Side-chain swaps in an antibody against an SRPBCC family protein

The target is an SRPBCC family protein from Mycolicibacterium: MAHVEATALVDRNIDELWREIGPFHAVAEWHPMLARVEGSGDEIGALRAAETRDNQHQVERLIALNPEDHRYRYEIMSTDMPVDHYVGDFSARPEDGQHSTVIWSADFEVTAGDETEVASMVRRFLASGVENLARRYA

The starting antibody Fv, with its heavy and light chains each numbered sequentially: VH: QVQLVQSGAEVKKPGASVKVSCKAFGYTFTSYYIHWVRQAPGQGLEWVGWINPDSGDTNYAQKFQGRVTMTRDTSISTAYMELSRLRSDDTAVYYCARERSNKTGLDIWGQGTMVTVSS VL: DIQMTQSPSSVSASVGDRVTIACRASESIMRVLNWYQQRPGKAPQLLIYAASNLQSGVPSRFSGSGSGTDFTLTINSLQPEDFATYYCQQMLFLPATFGGGTKLEIK

Predicted complex (target, then binder):
């Protein structure tokens, strides 16, 4: 079982930030590696289907939603990656009235290939997203 | 052997209710969503809804909202679909089907339960 | 609700023929499209998931393609057991709607 995490400090109030990035479907609006995302909503059980700019495909189901904690968790339903039992955890916490930390982590089993290389690839995907959020609100 | 076994055929009058059971064998019942799909005689497939057996969360197609209730009993690995205020156009075979783990699609289907609604 | 339109509604073909069945979604469903085979008097069986992946145990003469709104199921050398009704289903949006079906009959 592998675990990866990426964090970034974002120059935005927590309530304003979460309004923009907290909806499950919103990931396409801020993640630089995603070309398209479609989905069935922002409630538990909803799916989001994503296509990356390099033609990778993924379908994820929202499995936990804690809006007062600025957090959601999701699981992969279908992926081109060699992983299984993948659970993603996306959250933010306030640092002060003008700054927030975004935290994006994943737990998964690597099913093929080099475990360290696959985990690094997953971490880079998460990091690319949260680092872009830091740039967007700078 | 992975399978879903459904309860037997039912004949009902308009206005009645029916409850169909779907018992799972050979896999961890709570790890897979159960979908319900119906098929009127000579017609295509129509999605009714799903249940997550672990949480009990459900989602129903709008046309059945208010008339369908999906439940489960995890102690006997059984899902249920109850449809109330039956009409003649509810006559159909009702299937339960398992959603795949880590992939989309309904990979295991029950044998179907014929529900006939006639006066 | 997402409308799934299958064409043709029926087709007659001979053993050994190549048959193509189309499925169109009213909005993009990405690749979240499944294909099922239903023989008379039987429950449906999954053939293809996520547009192009063969379910375990499905013969390689079956293939699926497409993304977005337009999808195709191809059978590349019909066998006697392939004469059945075929359904597509999108599973990205709820309700998880099916196409109207395509009945494949022996000529």
């Amino acid at each position: 079982m592998a675990h990866v995490e990426a964090t970034a400090l974002v120059d935005r109030n927590i309530d304003e930030l979460w309004r923009e990035i907290g909806p499950f479907h919103a990931v396409a609006e801020w993640h630089p590696m995603l070309a398209r995302v479609e989905g069935s909503g922002d409630e538990i059980g909803a799916l989001r289907a994503a296509e990356t700019r390099d033609n990778q495909h993924q379908v994820e189901r929202l499995i936990a939603l804690n809006p007062e904690d600025h957090r959601y968790r999701y699981e992969i339903m279908s992926t081109d990656m060699p992983v299984d039992h993948y659970v993603g955890d996306f959250s933010a916490r306030p640092e002060d009235g003008q700054h927030s930390t975004v935290i994006w982590s994943a737990d998964f089993e690597v099913t093929a290939g080099d475990e360290t290389e696959v985990a690094s690839m997953v971490r880079r995907f998460l990091a690319s997203g949260v680092e872009n959020l830091a740039r967007r609100y700078a | 052997q992975v399978q879903l076994v459904q309860s037997g055929a039912e004949v009902k009058k308009p206005g009645a209710s029916v409850k169909v059971s779907c018992k799972a064998f050979g896999y961890t019942f709570t790890s897979y969503y159960i979908h319900w799909v119906r098929q009127a005689p000579g017609q295509g497939l129509e999605w009714v809804g799903w249940i997550n057996p672990d949480s009990g969360d459900t989602n129903y197609a709008q046309k059945f909202q208010g008339r369908v209730t999906m439940t489960r009993d995890t102690s006997i690995s059984t899902a249920y679909m109850e449809l109330s205020r039956l009409r003649s156009d509810d006559t159909a075979v009702y299937y339960c089907a398992r959603e795949r783990s880590n992939k989309t699609g309904l990979d295991i289907w029950g044998q179907g339960t014929m529900v006939t609604v006639s006066s | 609700d997402i409308q799934m339109t299958q064409s043709p509604s029926s087709v007659s073909a001979s053993v050994g023929d190549r048959v193509t069945i189309a499925c169109r979604a009213s909005e993009s469903i990405m690749r979240v499209l499944n294909w099922y085979q239903q023989r008379p008097g039987k429950a449906p069986q999954l053939l293809i998931y996520a547009a192009s992946n063969l379910q375990s145990g499905v013969p390689s003469r079956f293939s699926g393609s497409g993304s977005g709104t337009d999808f195709t199921l191809t059978i590349n050398s019909l066998q006697p057991e392939d004469f059945a009704t075929y359904y597509c289903q999108q599973m990205l949006f709820l309700p998880a709607t099916f196409g109207g079906g395509t009945k494949l009959e022996i000529k």

Every structure and every effect on binding described here is computed rather than measured.

What does light V32I do to the interaction with the target?

Prediction: It loosens the interaction. In the starting design, our template for comparison, light V32 in CDR-L1 just grazes target A49 and V59. Isoleucine adds one carbon, perhaps more than the space allows, but the candidate cannot be placed reliably enough to tell. The template stays.

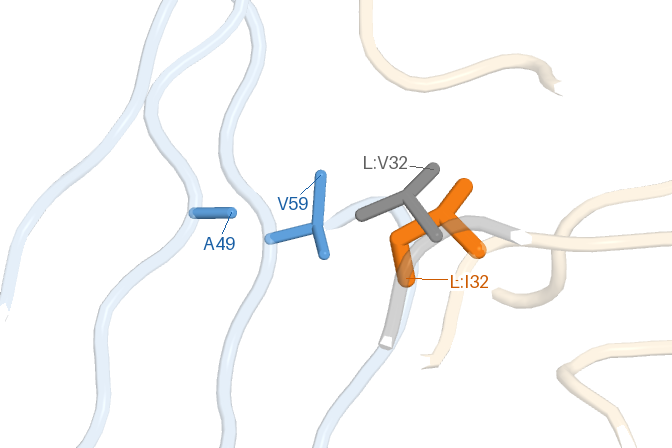
Light V32I beside target A49 and V59, with the old side chain gray, the new one orange and target residues blue. Here and below, any dashes link polar atoms that lie close in one sampled model; the text goes by what most predictions agree on, which may be fewer bonds.

Is light S28G/R31L/L92V a gain or a loss for binding?

Prediction: Seemingly a loss. In the template, light S28 brushes target E38, and light R31 rests on target H57 and forms a salt bridge with D80. Light L92, in CDR-L3, lies against target E38, L47 and A49, with a backbone hydrogen bond to S40. Losing the charge or shortening the leucine could matter, but the candidate's pose is uncertain and no swap can be singled out.

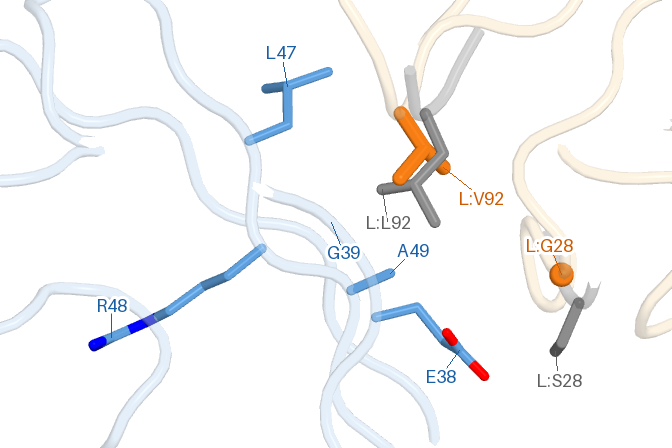
Light S28G/L92V with target E38, G39, L47, R48 and A49.

If heavy D57I and light L92E/L94R were made, would binding suffer?

Prediction: Yes, severely. Heavy D57 in CDR-H2 only skims target I44, as light L94 does target S40. Glutamate at light 92 would put a negative charge beside target E38 and the nonpolar L47 and A49. That is a plausible cost, though there is no dependable pose to confirm it.

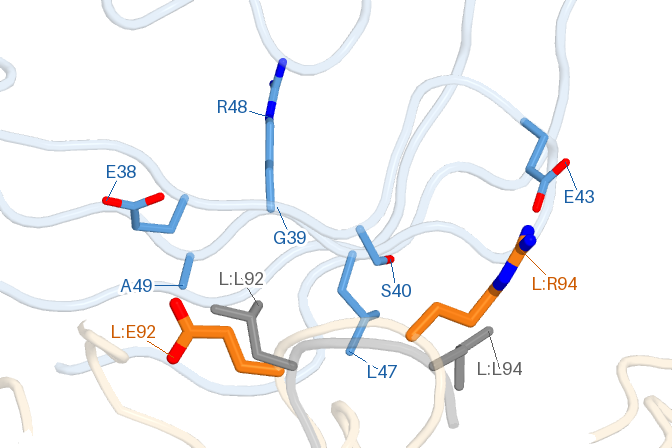
Light L92E/L94R laid onto the template's pose, near target E38, S40, E43, L47 and A49.

What do heavy R100I and light L92N/F93W do to the interaction?

Prediction: They loosen it greatly. Heavy R100 in CDR-H3 hardly reaches target M77, whereas light F93 lies against target G39 and S40. The candidate makes light 92 polar and enlarges the ring next door. Either might disturb the fit of CDR-L3, but the new contacts cannot be established.

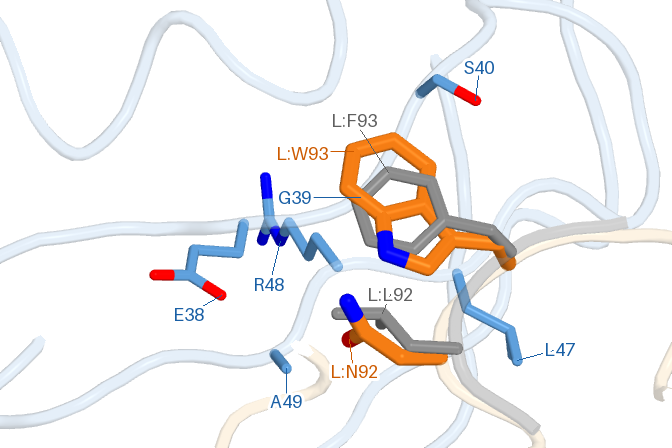
Light L92N/F93W with target E38, G39, S40, L47 and A49.

Would you call heavy T104L with light S28T/L92P a gain or a loss?

Prediction: Seemingly a large loss. Heavy T104 makes only glancing contact with target M77 and S78, and light S28 is similarly peripheral. Proline at light 92 removes the leucine's reach and constrains the backbone, which may distort the loop. With three swaps and no settled pose, this remains an inference.

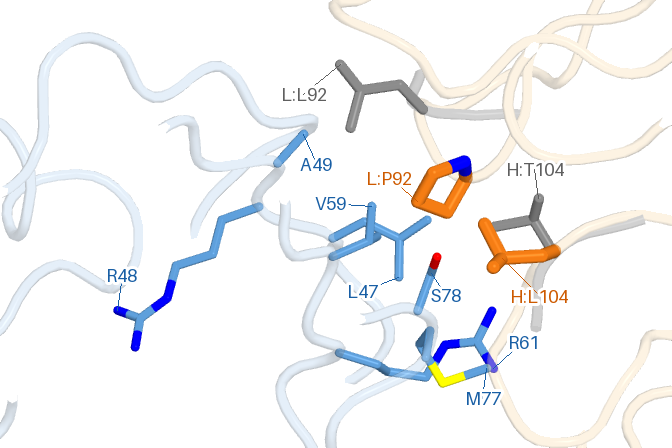
Light L92P and heavy T104L laid onto the template's pose, near target L47, A49, M77 and S78.

If light L92K were made alone, would binding suffer?

Prediction: Yes, it would. This candidate isolates the leucine that sits against target E38, L47 and A49. Lysine could in principle pair with target E38, yet no convincing pose emerges. A branched, nonpolar side chain appears to suit this patch better than a flexible, charged one.

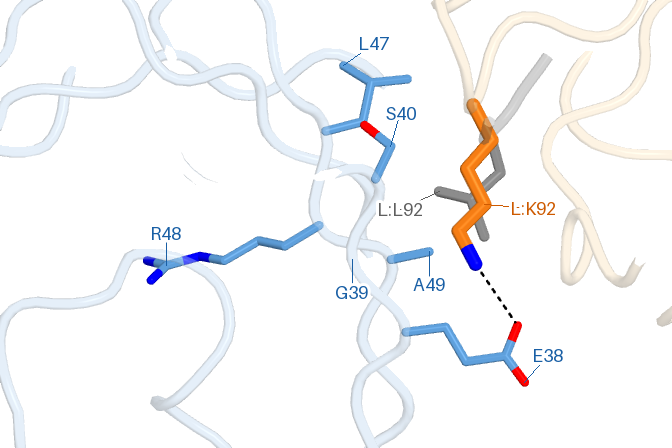
Light L92K with target E38, G39, S40, L47 and A49.

What does light L92Q do to the interaction?

Prediction: It loosens it sharply. Glutamine is uncharged, but it too leaves the antibody without a reliable placement, so charge alone is unlikely to be the trouble. Every candidate that replaces light L92 fares worse, suggesting that both its shape and its nonpolar surface count. The starting design is still the template.

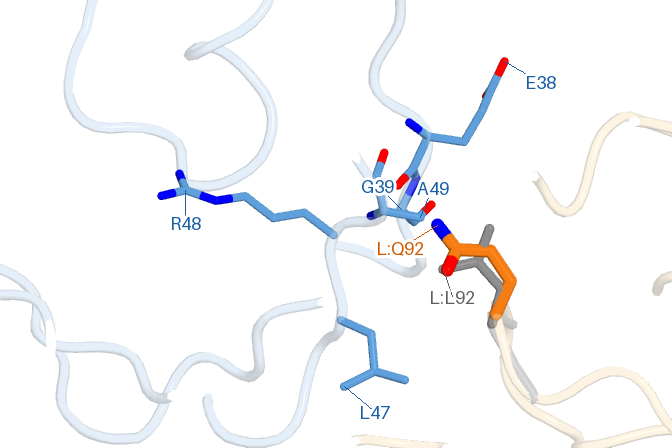
Light L92Q laid onto the template's pose, near target E38, G39, L47, R48 and A49.

Is light F93H a gain or a loss for binding, in your view?

Prediction: Seemingly a gain. Phenylalanine lies against target G39 and S40. Histidine keeps the contact with target G39 and adds a hydrogen bond to its backbone. Glycine leaves the main chain accessible, which may suit a ring that carries polar nitrogens. This candidate becomes the template.

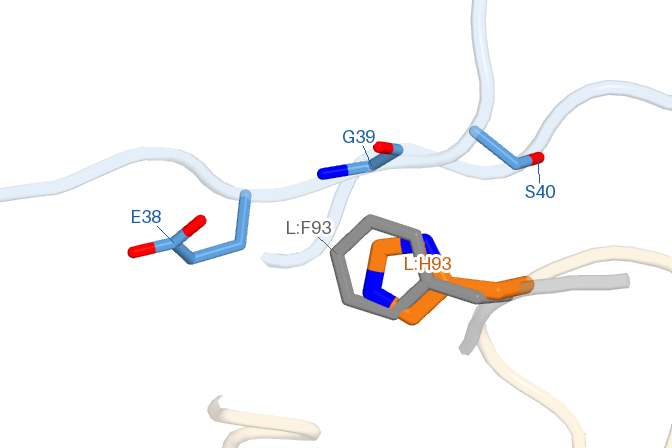
Light F93H with target E38, G39 and S40.

If light L94T were made, would binding suffer?

Prediction: No, it would hold steady. Light L94 brushes target S40 and G45, while threonine brushes only S40. Elsewhere, heavy T104 gains a main-chain hydrogen bond with target M77, and light L92 loses contact with target G39. Light 94 seems to contribute little with either residue, and the template keeps leucine.

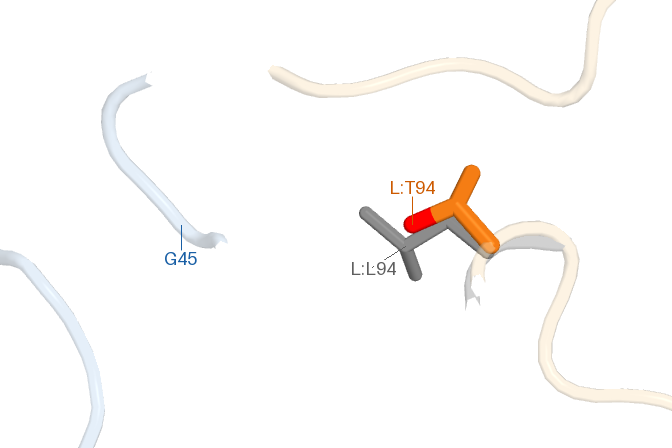
Light L94T with target G45.

What does light M30L do to the interaction?

Prediction: It loosens it. Light M30 in CDR-L1 stretches across target R36, E38, A49 and A50, on the target's strands. Leucine keeps the last three contacts but loses R36. In this template, the longer, more flexible methionine may cover the surface better, and it is retained.

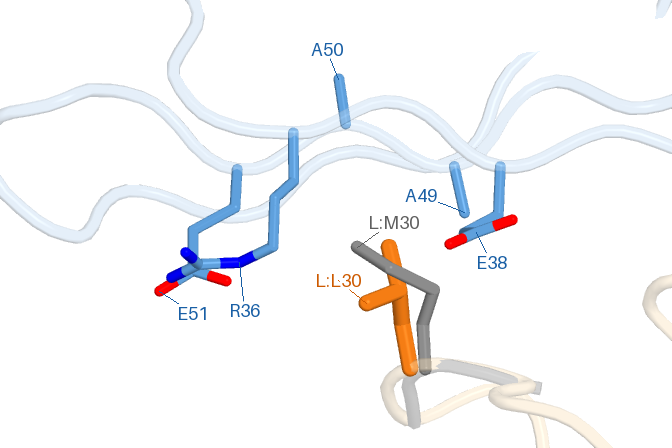
Light M30L with target R36, E38, A49, A50 and E51.

Would you judge heavy K103E a gain or a loss?

Prediction: Seemingly a large gain. Heavy K103 in CDR-H3 holds target M77 through a hydrogen bond between their backbones. Glutamate preserves that bond and also settles against target S78 and hydrogen bonds to it. A carboxylate is a good acceptor for serine, which may explain the benefit.

Other contacts shift too. Heavy D57 now leans on target I44 and heavy N59 hydrogen bonds to target E43, while the bonds from heavy N102 to target D84 and from light L92 to target S40 disappear. The effect may therefore be more than local. Heavy K103E joins light F93H in the template.

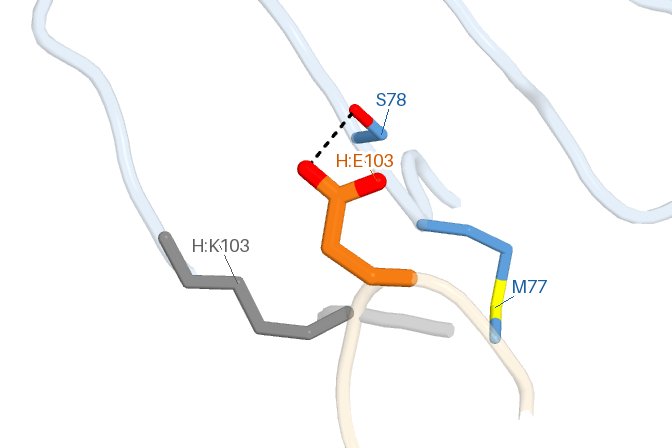
Heavy K103E with target M77 and S78.

If heavy Y32H and light M30L/M91I were made, would binding suffer?

Prediction: No, it would improve. Heavy 32 in CDR-H1 has no lasting target contact with either residue, and light 91 only grazes target L47 before and after. Light M30 in this template covers target E38, A49 and A50, and leucine adds R36. Heavy D57 loses its contact with target I44.

Light M30L alone loses target R36 and does worse in the earlier template, so its effect may depend on its surroundings, or the other swaps may outweigh it. None can take the credit individually, and all three enter the template.

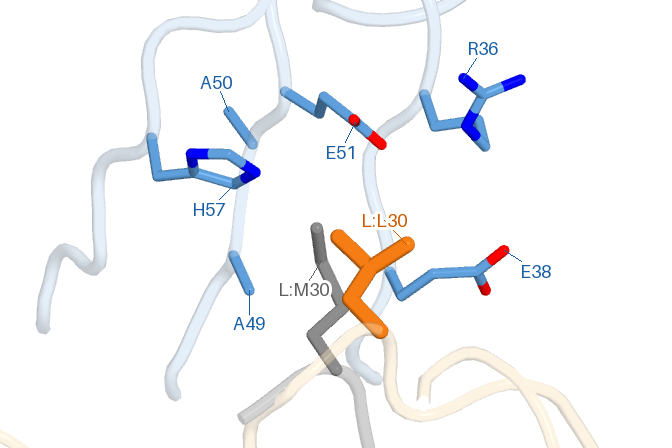
Light M30L with target R36, E38, A49, A50, E51 and H57.

What does light I91L do to the interaction?

Prediction: Nothing notable; the interaction holds. Isoleucine and leucine at this CDR-L3 position both just reach target L47. Moving the branch of a nonpolar side chain probably matters little at so faint a contact. The template keeps isoleucine.

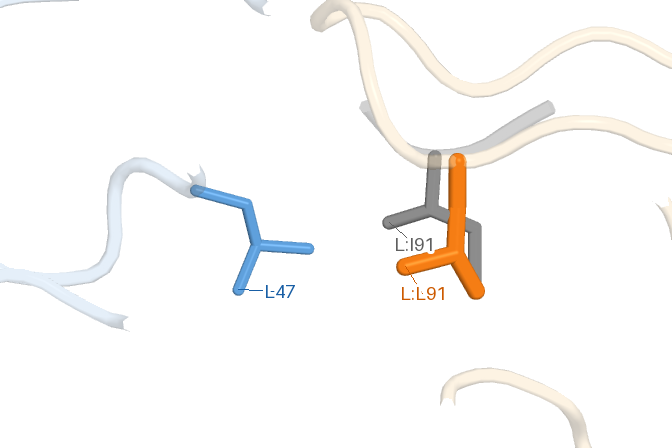
Light I91L with target L47.

Is heavy S101H a gain or a loss for binding?

Prediction: Seemingly neither; a wash. Heavy S101 in CDR-H3 scarcely meets target M77, and the larger histidine does no more. The ring appears to be accommodated without finding a partner, and the swap is not carried forward.

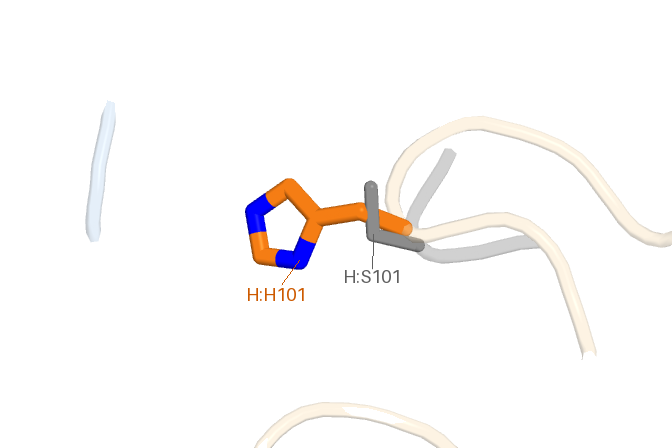
Heavy S101H, with no target residue close enough to be drawn.

If light R31K were made, would binding suffer?

Prediction: No, it would hold steady. Light R31 rests on target H57, though its original salt bridge to target D80 is absent from this template. Lysine keeps the positive charge but only skims target H57, which suggests that close packing there is dispensable. Arginine stays.

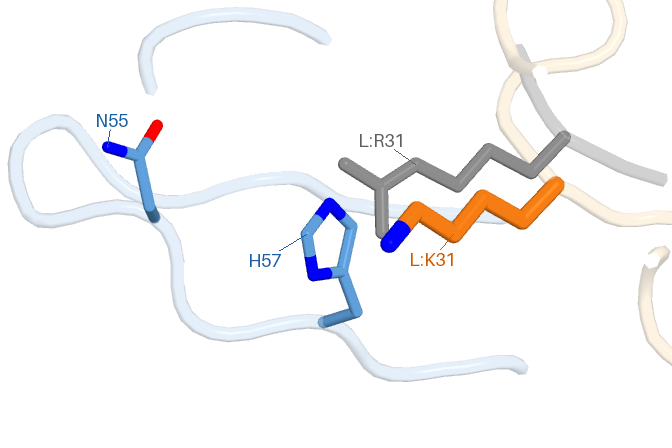
Light R31K with target N55 and H57.

What does heavy Y33Q do to the interaction?

Prediction: It loosens it. Heavy Y33 in CDR-H1 lies against target G45 and R61, and glutamine keeps only R61. Heavy N52 and D57 gain contact with target I44, and light L92 gains a main-chain hydrogen bond with target S40, but these apparently do not make up for the broad aromatic face. The template keeps tyrosine.

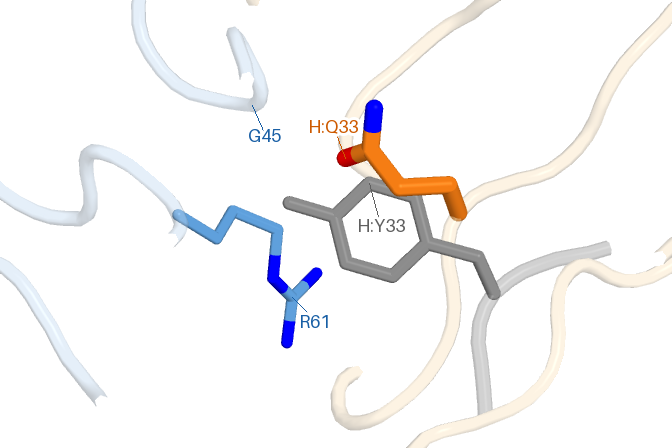
Heavy Y33Q with target G45 and R61.

Is light L30M/R31K/H93F a gain or a loss, in your view?

Prediction: Seemingly neither. Methionine at light 30 keeps the leucine's contacts and adds target V37 and E51, while lysine at light 31 lets go of target H57. Phenylalanine at light 93 adds target E38 to G39 and S40, and light L92 gains a main-chain hydrogen bond with target S40. The histidine being replaced no longer shows its hydrogen bond to target G39. The swaps may offset one another, but the contacts do not settle why the wider coverage brings no benefit. The template stands.

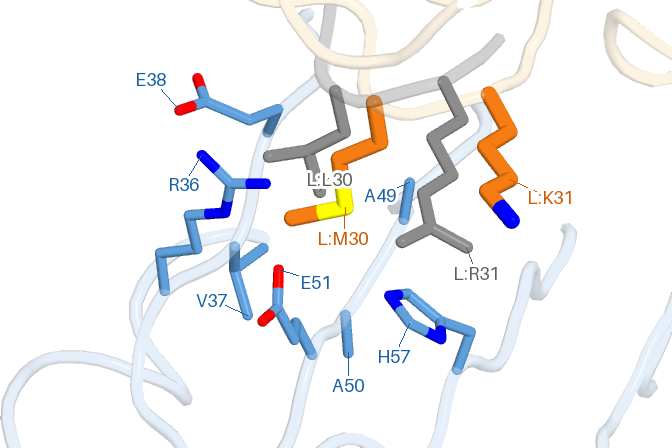
Light L30M/R31K with target R36, V37, E38, A49, A50, E51 and H57.

The best design overall carries heavy Y32H/K103E and light M30L/M91I/F93H, and is predicted to bind far better than the starting design.

Its sequence: VH: QVQLVQSGAEVKKPGASVKVSCKAFGYTFTSHYIHWVRQAPGQGLEWVGWINPDSGDTNYAQKFQGRVTMTRDTSISTAYMELSRLRSDDTAVYYCARERSNETGLDIWGQGTMVTVSS VL: DIQMTQSPSSVSASVGDRVTIACRASESILRVLNWYQQRPGKAPQLLIYAASNLQSGVPSRFSGSGSGTDFTLTINSLQPEDFATYYCQQILHLPATFGGGTKLEIK

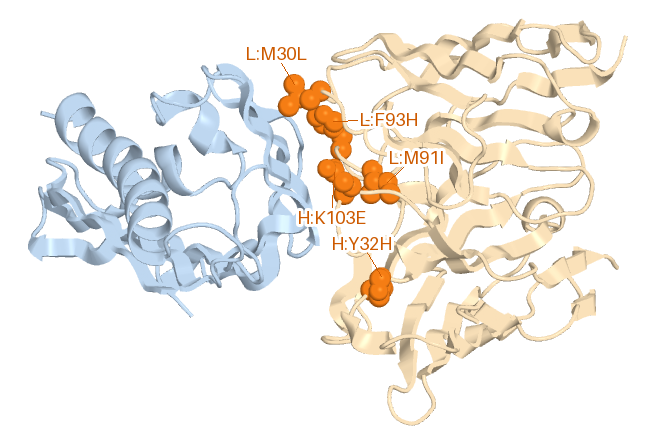
The whole final complex, with the target pale blue, the binder pale orange and the side chains that differ from the start as orange spheres.

On the light chain, the predictions favor leucine at 92, lying across target E38, G39, L47, R48 and A49. Beside it, light 93 suits a ring against target G39 and S40. Histidine beats phenylalanine as a single swap, although phenylalanine is tolerated in a later combination. Light 30 suits a nonpolar side chain spanning target R36, E38, A49 and A50, with the choice between leucine and methionine apparently depending on context.

On the heavy chain, they favor glutamate over lysine at 103, where it hydrogen bonds to target S78, and tyrosine at 33 against target G45 and R61. The modelled interface also includes heavy W50 against target G45, a salt bridge from heavy E99 to target R61 and a hydrogen bond from heavy N59 to target E43, though no candidate tests these.

The predictions argue most strongly against replacing light L92, and also against trading heavy Y33 for glutamine or enlarging light V32 to isoleucine. Swaps at the fringe, such as light L94T, light I91L, light R31K and heavy S101H, are expected to leave binding about where it is.